Nanobody changes against a winged helix-turn-helix protein

The target is a winged helix-turn-helix domain-containing protein from Halomonadaceae.

Target sequence: VATLDGTVLELPRRELRLLEGLLLHAGNIAPREMLEGRVFSFGDVGSNALEVYVSRLRKRLQGSCLRIRTFRGLGYRLEEVPG

Starting nanobody, numbered sequentially along the chain: QVQLQESGGGLVMTGGSLRLSCAVSGRTLDTLVMAWFRQAPGKEREFVSGMIWKIGLTYSADSVKDRFTISRDKTKNTVYLQMNSLKPEDTAVYYCAAVELKGIYISPDAGDYAYWGQGTQVTVSS

The predicted pose of the binder on its target:
């Protein structure tokens, strides 16, 4: 279960798995392949499918103190919004 | 320097509840990740739940999901672990831990944490 400032983040399963990958990854940038492995079970639905779930999670985080930054060719990172 | 003091442990029947507290002194918590770990006899310390203090972002391990909730009281510099629906397998020494925040990341690895409390015993009996 994930919460932000006391509010339960009610996310569909794949968005929750994506958030977990971003939050629990020890490295700086969460690699695309690692995130795909967490979000999609066995079988490859193509690399473009990850971007759909990233976009959905971004919309869920709009207005909050968190954002997802894209690092082209590498992956994604969950960051605190400046300011 | 930073000191962590757990309290609230004890003996409880299966199905019962306890709330653990971790009072933090020696500094502000704004740059810390706070976490609860537990260690049952003969086992390694296990991540239970964690929080990035300043933004209240929390995560709880699957083993305790739906039963344990980490929370905070900013005015008391205190982190809590509310434990509901306790089972005998929850019996352990529970530790509060802290580490400097480095990005938006809550480590499940006890080795990443720099500050530790003394632990508080939780015993769940049938």
């Amino acid at each position: 279960v994930a919460t932000l400032d006391g509010t339960v983040l009610e996310l569909p399963r794949r968005e929750l798995r994506l958030l977990e990958g971003l939050l629990l990854h020890a490295g700086n940038i969460a690699p695309r392949e690692m995130l795909e492995g967490r979000v999609f079970s066995f079988g490859d639905v193509g690399s473009n499918a990850l971007e759909v779930y990233v976009s959905r999670l971004r919309k869920r985080l709009q207005g909050s103190c968190l954002r997802i930054r894209t690092f082209r060719g590498l992956g994604y990172r969950l960051e605190e919004v400046p300011g | 320097q930073v000191q962590l003091q757990e309290s609230g442990g004890g003996l409880v029947m299966t199905g019962g509840s306890l709330r653990l507290s971790c009072a933090v002194s020696g500094r502000t918590l704004d740059t810390l990740v706070m976490a609860w770990f537990r260690q049952a006899p003969g086992k390694e310390r296990e991540f239970v739940s964690g929080m990035i203090w300043k933004i209240g972002l929390t995560y709880s391990a699957d083993s305790v999901k739906d039963r344990f909730t980490i929370s905070r009281d900013k005015t008391k510099n205190t982190v809590y672990l509310q434990m509901n629906s306790l089972k005998p397998e929850d019996t352990a020494v529970y530790y509060c831990a802290a580490v400097e925040l480095k990005g938006i990341y809550i480590s499940p690895d006890a080795g990443d944490y720099a500050y530790w409390g003394q632990g508080t015993q939780v015993t769940v009996s049938s």

Every structure and binding outcome here is computed, and none is measured by experiment.

1. Q: Binder Ile55, in CDR2, touches target Cys65 and hydrogen-bonds to the Asp5 backbone. In CDR3, Ile104 meets target Leu66, Leu78, Glu79 and Glu80, while Ile106 holds target Leu23 by side chain and backbone. What do I55Y, I104Y and I106V do? A: The candidate is expected to be a much weaker binder than the starting design, which remains the baseline. No reliable complex emerges. Two large rings may crowd sites that suit aliphatic side chains.

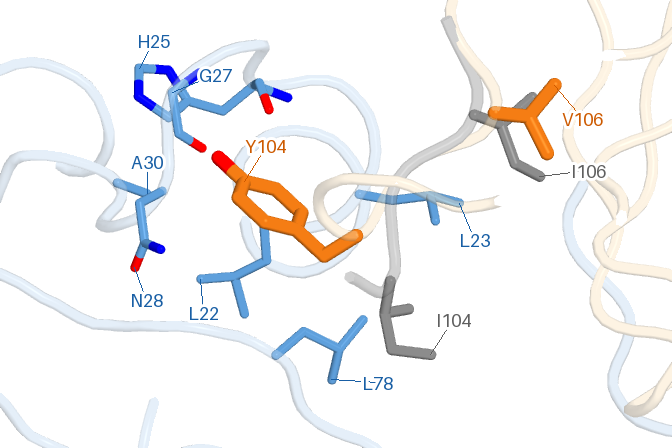
I104Y and I106V overlaid on the baseline pose near target Leu23 and Leu78, with old side chains gray, new ones orange and target residues blue. Each close-up shows one of several predicted models, with close polar atoms joined by dashes; some don't hold up in repeat predictions, and the text doesn't count them.

2. Q: Binder Gly56 makes a backbone hydrogen bond with target Asp5, Ile104 sits by target Leu66 and Leu78, and Tyr105 lies against target Leu24, His25 and Ala26. How do G56Y, I104L and Y105F fare? A: Much weaker binding is expected. The model cannot place the nanobody with confidence, so contacts do not reveal which change matters.

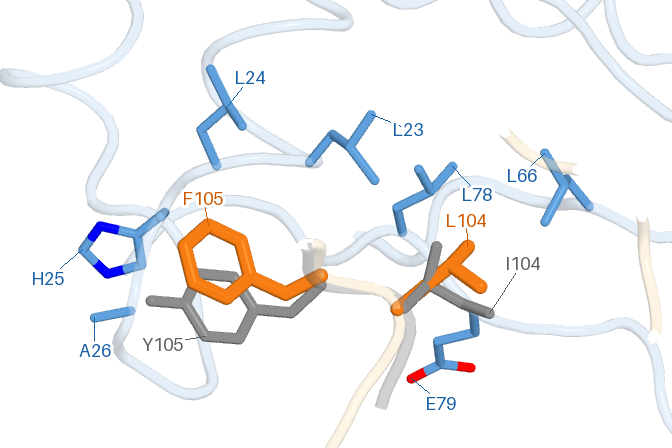
I104L and Y105F overlaid on the baseline pose, with target Leu24, His25, Leu66 and Leu78.

3. Q: Binder Ile55 borders target Cys65, and Leu57 nestles among target Leu4, Leu23 and Leu66. What follows from I55Y and L57P? A: This pair is expected to give a far weaker binder, with no dependable pose. Proline lacks a backbone NH and could distort the stretch of CDR2 that pairs with the target's strand, though tyrosine may contribute too.

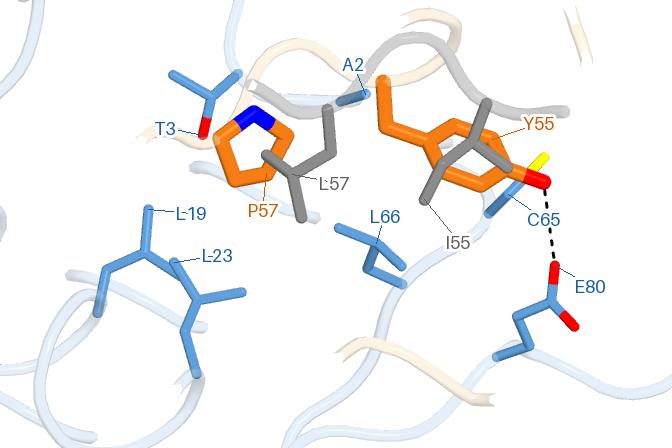
I55Y and L57P with target Leu23, Cys65 and Leu66.

4. Q: Binder Gly56 bonds to target Asp5, Tyr59 rests on the target helix at Glu20 and Leu24, and Ile106 contacts target Leu23. What about G56M, Y59L and I106L? A: A weaker binder is expected, so the baseline stands. Met56 adds contact with Asp5, and Leu106 keeps its hold on Leu23. Leu59 touches target Ala2 and Glu20 but misses Leu24, and binder Arg72 loses its salt bridge to Asp5. Poorer coverage of the helix is one plausible cost.

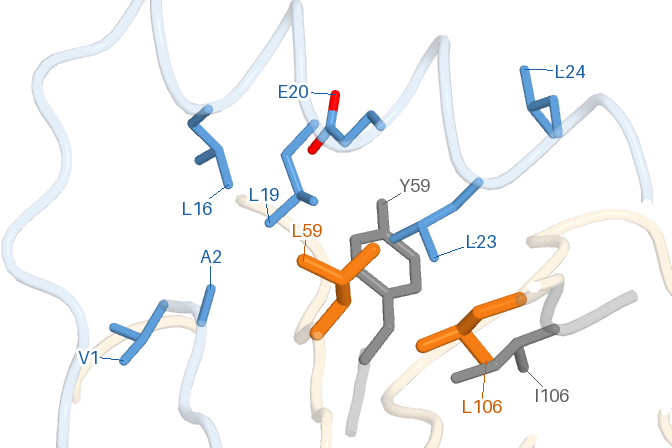
Y59L and I106L with target Ala2, Glu20, Leu23 and Leu24.

5. Q: Binder Ile55 touches target Cys65, both it and Gly56 bond to the Asp5 backbone, and Tyr105 covers target Leu24 to Ala26. What is the effect of I55V, G56R and Y105F? A: The candidate is expected to be a stronger binder and becomes the baseline. Val55 gives up its backbone bond but contacts target Cys65, Leu66 and Glu80. Arg56 keeps its bond and also leans on Asp5, while Phe105 retains tyrosine's partners. Binder Tyr59 gains target Val1 and Ala2, although Thr58 loses one hydrogen bond and Arg72 its salt bridge. A snugger valine and a positive charge beside Asp5 may both help, but neither is tested alone.

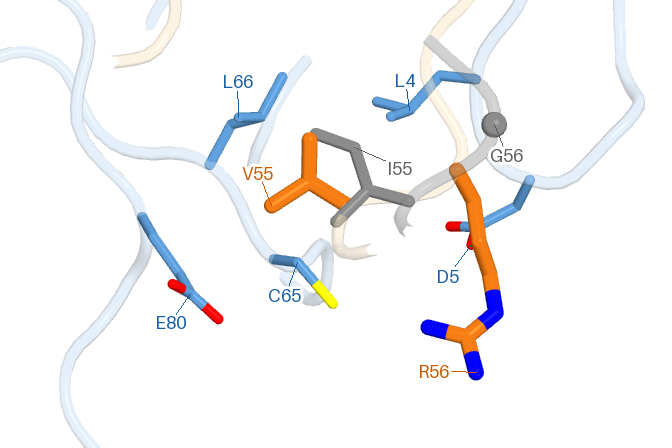
I55V and G56R with target Asp5, Cys65, Leu66 and Glu80.

6. Q: Binder Lys54 forms a salt bridge with target Glu80, and Ile104 presses against target Leu66, Leu78 and Glu79. Where do K54Y and I104Q lead? A: They are expected to make a much weaker binder, whose placement is uncertain. Removing a charge partner and putting a polar amide beside leucines could each be costly.

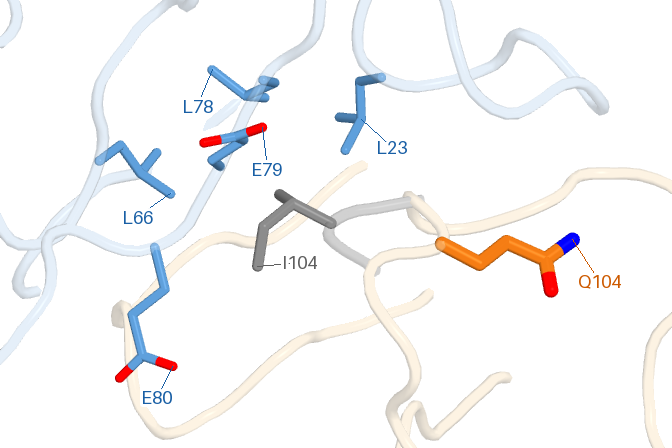
I104Q overlaid on the baseline pose, with target Leu66, Leu78 and Glu79.

7. Q: Binder Val55 fits against target Cys65, Leu66 and Glu80, Thr58 hydrogen-bonds with target Thr3, and Phe105 spans target Leu24 to Ala26. How do V55I, T58I and F105L compare? A: Expected binding falls far below the baseline, and no trustworthy pose is found. Isoleucine lacks threonine's hydroxyl and leucine lacks a flat ring, either of which may matter.

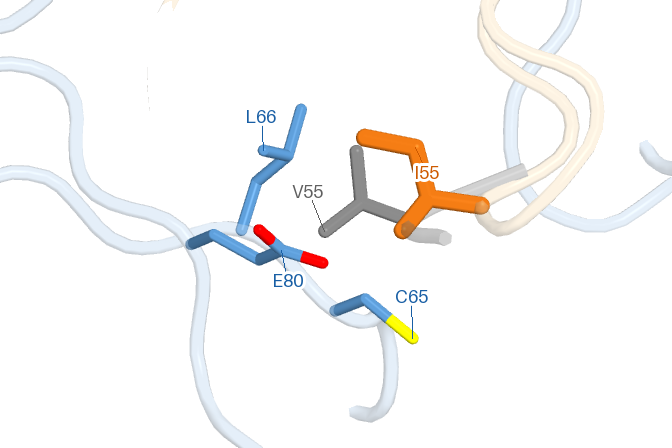
V55I with target Cys65, Leu66 and Glu80.

8. Q: Binder Val55 adjoins target Leu66, Thr58 pairs with target Thr3, and Ile106 lies on target Leu23. What happens with V55R, T58L and I106R? A: A far weaker binder is expected, without a settled orientation. Two long, charged side chains probably suit these leucine neighbors poorly, and the hydroxyl at 58 is also gone.

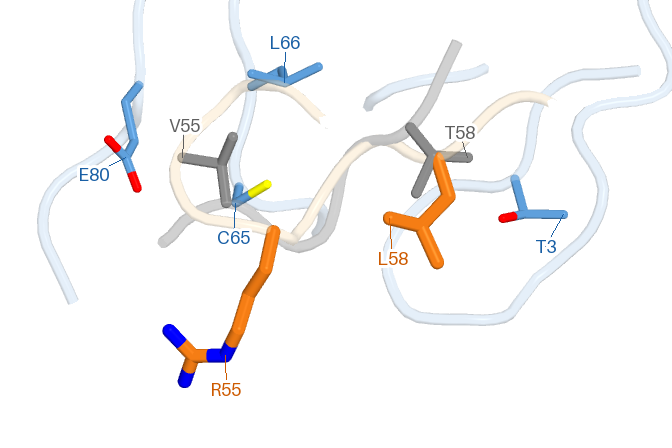
T58L and V55R with target Thr3, Cys65, Leu66 and Glu80.

9. Q: Binder Lys54 pairs with target Glu80, and Phe105 rests on target Leu24, His25 and Ala26. What comes of K54H and F105L? A: This candidate is expected to be a much weaker binder. Its contacts cannot be read reliably, but histidine, shorter and mostly neutral, is probably a poor substitute in a salt bridge. The missing ring at 105 may also count.

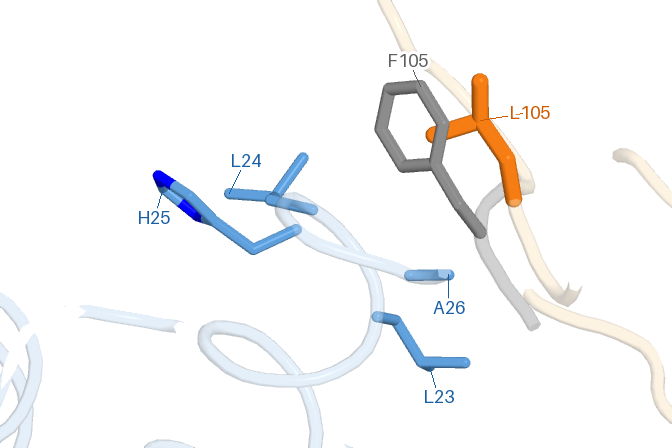
F105L with target Leu24, His25 and Ala26.

10. Q: Binder Leu57 sits among target Leu4, Leu23 and Leu66. Tyr59 touches target Val1, Ala2, Leu23 and Leu24 and hydrogen-bonds to Glu20, while Phe105 covers target Leu24 to Ala26. What do L57H, Y59F and F105Y do? A: The expectation is a far weaker binder, and no clear complex forms in the model. Histidine brings polarity to a greasy site, and Phe59 has no hydroxyl for Glu20, so both are suspects.

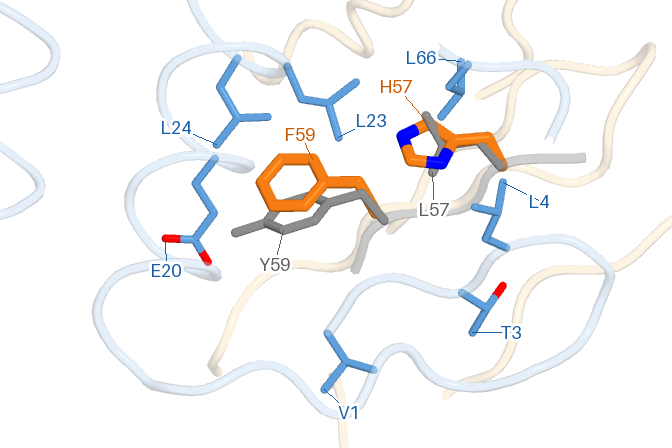
Y59F and L57H overlaid on the baseline pose, with target Leu4, Glu20, Leu23 and Leu66.

11. Q: Binder Arg56 lies along target Asp5, Leu57 contacts three target leucines, and Phe105 borders target His25. How do R56G, L57V and F105Y fare? A: Binding is expected to be much weaker, with the pose unresolved. Two changes restore starting residues, and the shorter Val57 may leave a gap between the leucines.

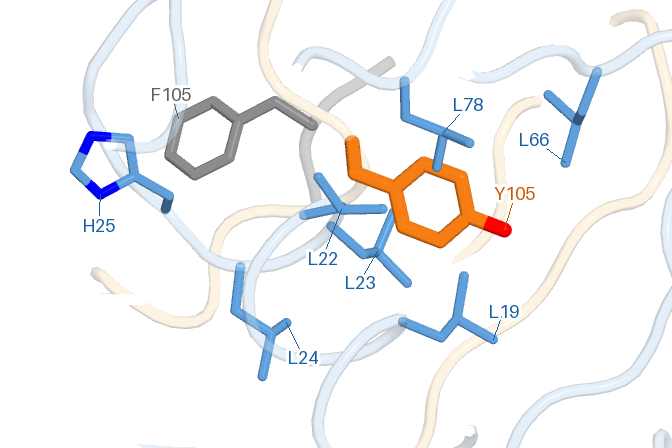
F105Y overlaid on the baseline pose, with target Leu23, Leu24 and His25.

12. Q: Binder Arg56 meets target Asp5, Ile104 meets target Leu66, Leu78 and Glu79, and Phe105 meets target Leu24 to Ala26. What about R56G, I104L and F105Y? A: A much weaker binder is expected. Gly56 keeps only the backbone bond, and Tyr105 keeps the ring's partners. Both Leu104 and binder Val55 lose target Leu66, and Tyr59 loses target Val1 and Ala2. Isoleucine's branching may matter at 104, although the two reversions cloud that reading.

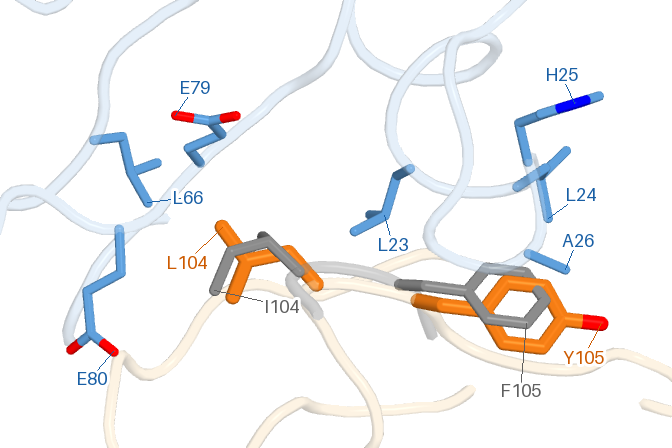
I104L and F105Y with target Leu24, His25, Leu66 and Glu79.

13. Q: Binder Thr28, in CDR1, has no lasting target contact, and Pro108, in CDR3, only grazes target Leu24. What follows from T28S and P108L? A: Together they are expected to give a stronger binder, and both enter the baseline. Leu108 now rests against Leu24, while Ser28 makes no stable contact. Added hydrophobic coverage is the likelier explanation, though the changes are not separated.

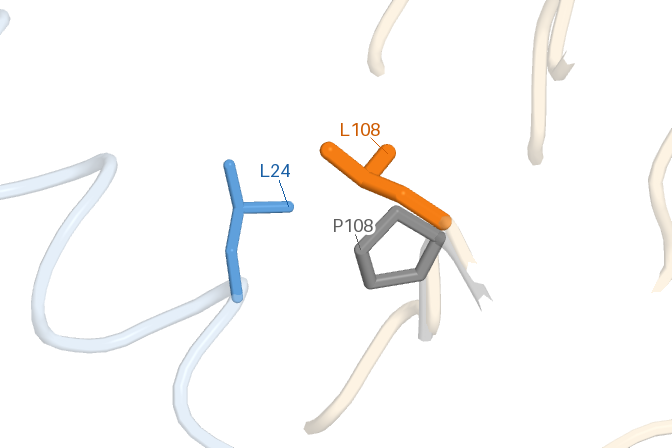
P108L with target Leu24.

14. Q: Binder Arg56 contacts target Asp5, Leu57 lies among target Leu4, Leu23 and Leu66, and Thr58 bonds to target Thr3. What is the effect of R56K, L57F and T58V? A: The result is expected to be a far weaker binder. Lys56 and Val58 retain only their backbone bonds. Phe57 additionally reaches target Ala2 and Leu19, and binder Ile104 and Phe105 pick up target Glu80 and Gly27, respectively. However, Tyr59 and Phe105 lose target Leu24, and Ile106 loses its packing against Leu23. The larger ring may lever the binder off the helix.

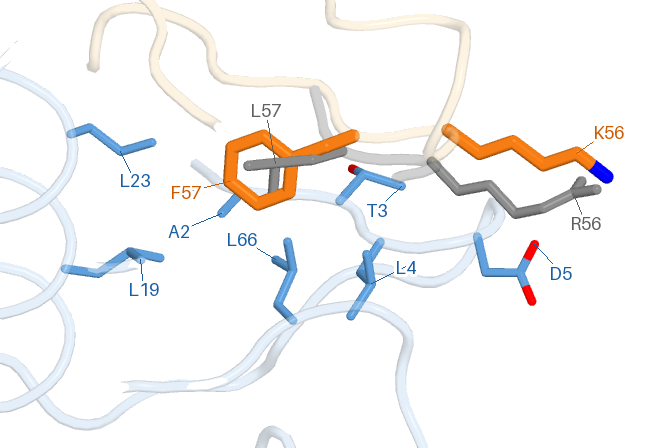
L57F and R56K with target Ala2, Asp5, Leu19 and Leu23.

15. Q: Binder Val55 and Ile104 both touch target Leu66, and Arg56 touches target Asp5. Where do V55I, R56G and I104G lead? A: Much weaker binding is expected, and the nanobody finds no convincing position. Besides the two reversions, glycine at 104 removes a whole hydrophobic side chain, probably leaving a void.

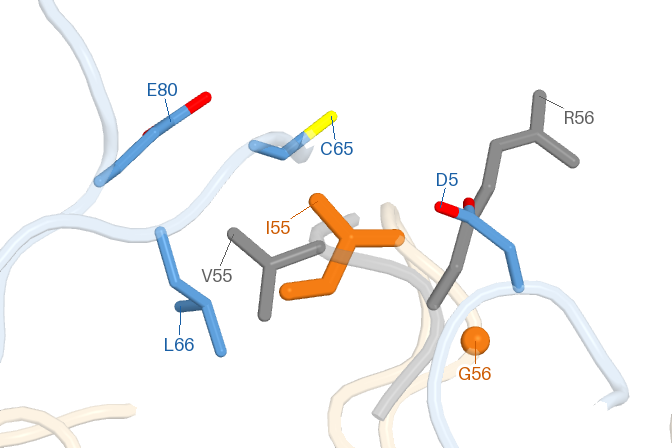
V55I and R56G overlaid on the baseline pose, with target Asp5, Cys65 and Leu66.

16. Q: Binder Leu57 contacts target Leu4, Leu23 and Leu66, and Phe105 contacts target Leu24 to Ala26. How do L57Y and F105I compare? A: They are expected to yield a much weaker binder, with no reliable pose. A ring may be too bulky at 57, while isoleucine may cover too little at 105.

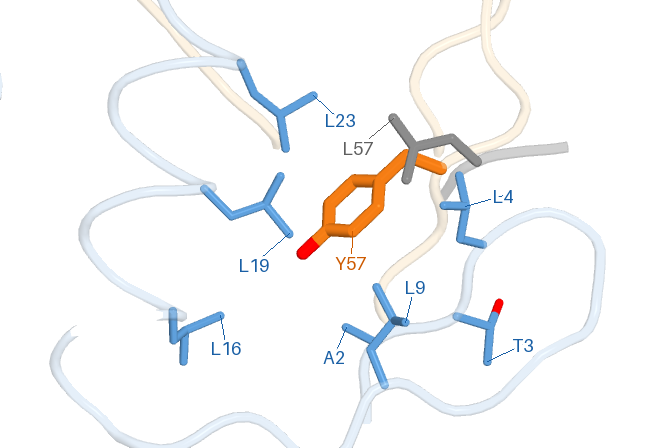
L57Y with target Leu4, Leu19 and Leu23.

17. Q: Binder Val55 adjoins target Cys65, Leu66 and Glu80, Phe105 lies by target His25, and Ile106 holds target Leu23. What happens with V55Y, F105M and I106V? A: A far weaker binder is expected, and its docking is uncertain. Every candidate with Tyr55 fares this way, which suggests limited room there, although other changes always accompany it.

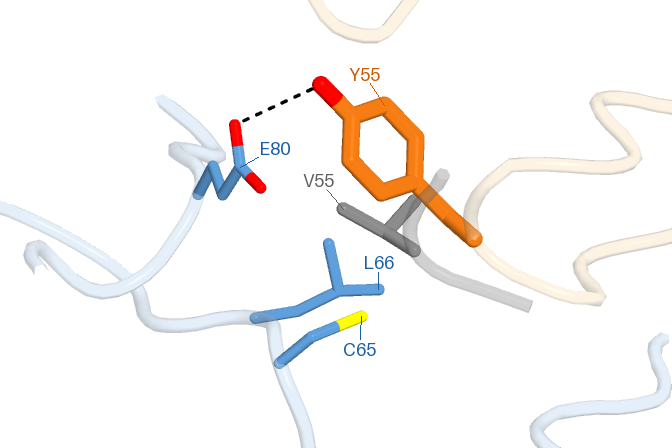
V55Y with target Cys65, Leu66 and Glu80.

18. Q: Binder Lys54 and Val55 both contact target Glu80, and Phe105 covers target Leu24 to Ala26. What comes of K54R, V55L and F105I? A: The candidate is expected to be much weaker than the baseline and has no well-defined pose. Arginine preserves the charge, so altered shape at these positions is a plausible cause.

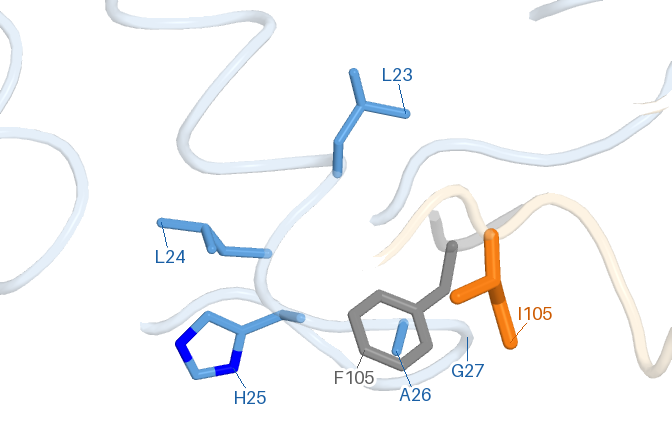
F105I with target Leu24, His25 and Ala26.

19. Q: Binder Leu57 touches target Leu4, Leu23 and Leu66, while Asp109 and Ala110, in CDR3, make no persistent target contact. What do L57I, D109N and A110G do? A: A stronger binder is expected, and all three changes are kept. Ile57 retains Leu23 and Leu66 but drops Leu4, while Asn109 and Gly110 remain without steady partners. The contacts do not explain the gain. Isoleucine's preference for strand conformations or a change in CDR3 flexibility might contribute.

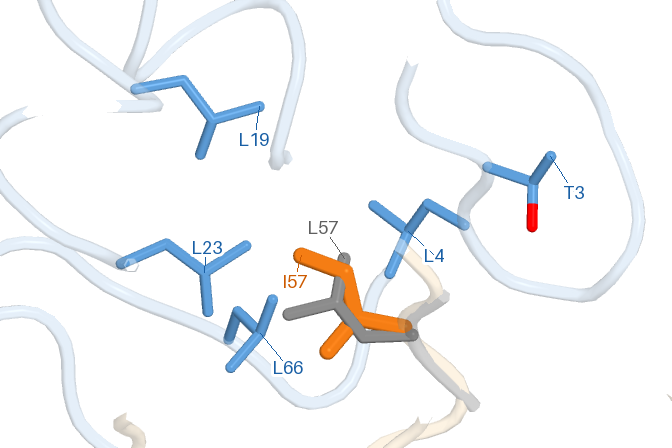
L57I with target Leu4, Leu23 and Leu66.

Candidate 19 is the best design overall and is expected to be a much stronger binder than the start. It carries T28S, I55V, G56R, L57I, Y105F, P108L, D109N and A110G.

Final sequence: QVQLQESGGGLVMTGGSLRLSCAVSGRSLDTLVMAWFRQAPGKEREFVSGMIWKVRITYSADSVKDRFTISRDKTKNTVYLQMNSLKPEDTAVYYCAAVELKGIFISLNGGDYAYWGQGTQVTVSS

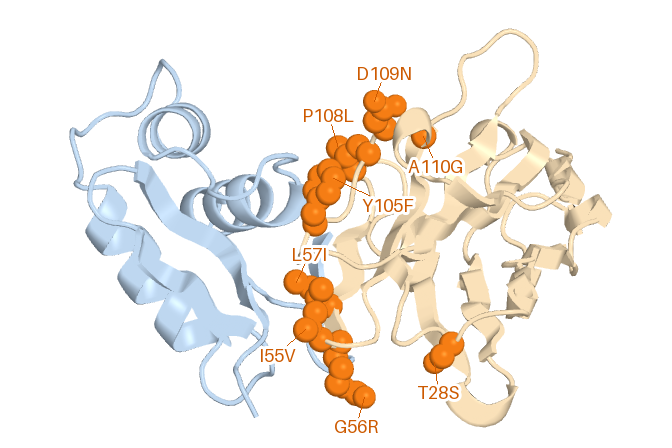
The whole final complex, with the target pale blue, the binder pale orange and side chains that differ from the start as orange spheres.

In this confidently modelled complex, CDR2 and CDR3 carry the interface, and the predictions favor closely fitted hydrophobic side chains around the target's leucines. That means binder Val55, Ile57 and Ile104 around target Leu66, Ile57 and Ile106 on target Leu23, and Leu108 on target Leu24. They also favor an aromatic ring at binder 105 across target Leu24 to Ala26, and Tyr59 covering the helix while hydrogen-bonding to target Glu20.

At the polar sites, the predictions favor binder Lys54 and Arg56, which form salt bridges with target Glu80 and Asp5 in the final design, and a hydroxyl at binder 58 for target Thr3. Backbone bonds from binder Arg56, Thr58 and Ser60 to target Asp5, Thr3 and Val1 align the chains, and binder Lys65 also touches Val1.

The predictions disfavor rings at binder 55 or 57, proline at 57, polar or charged groups against the leucines, and loss of the ring at 105 or the hydroxyls at 58 and 59. Because every candidate combines changes, these preferences for individual positions remain inferences.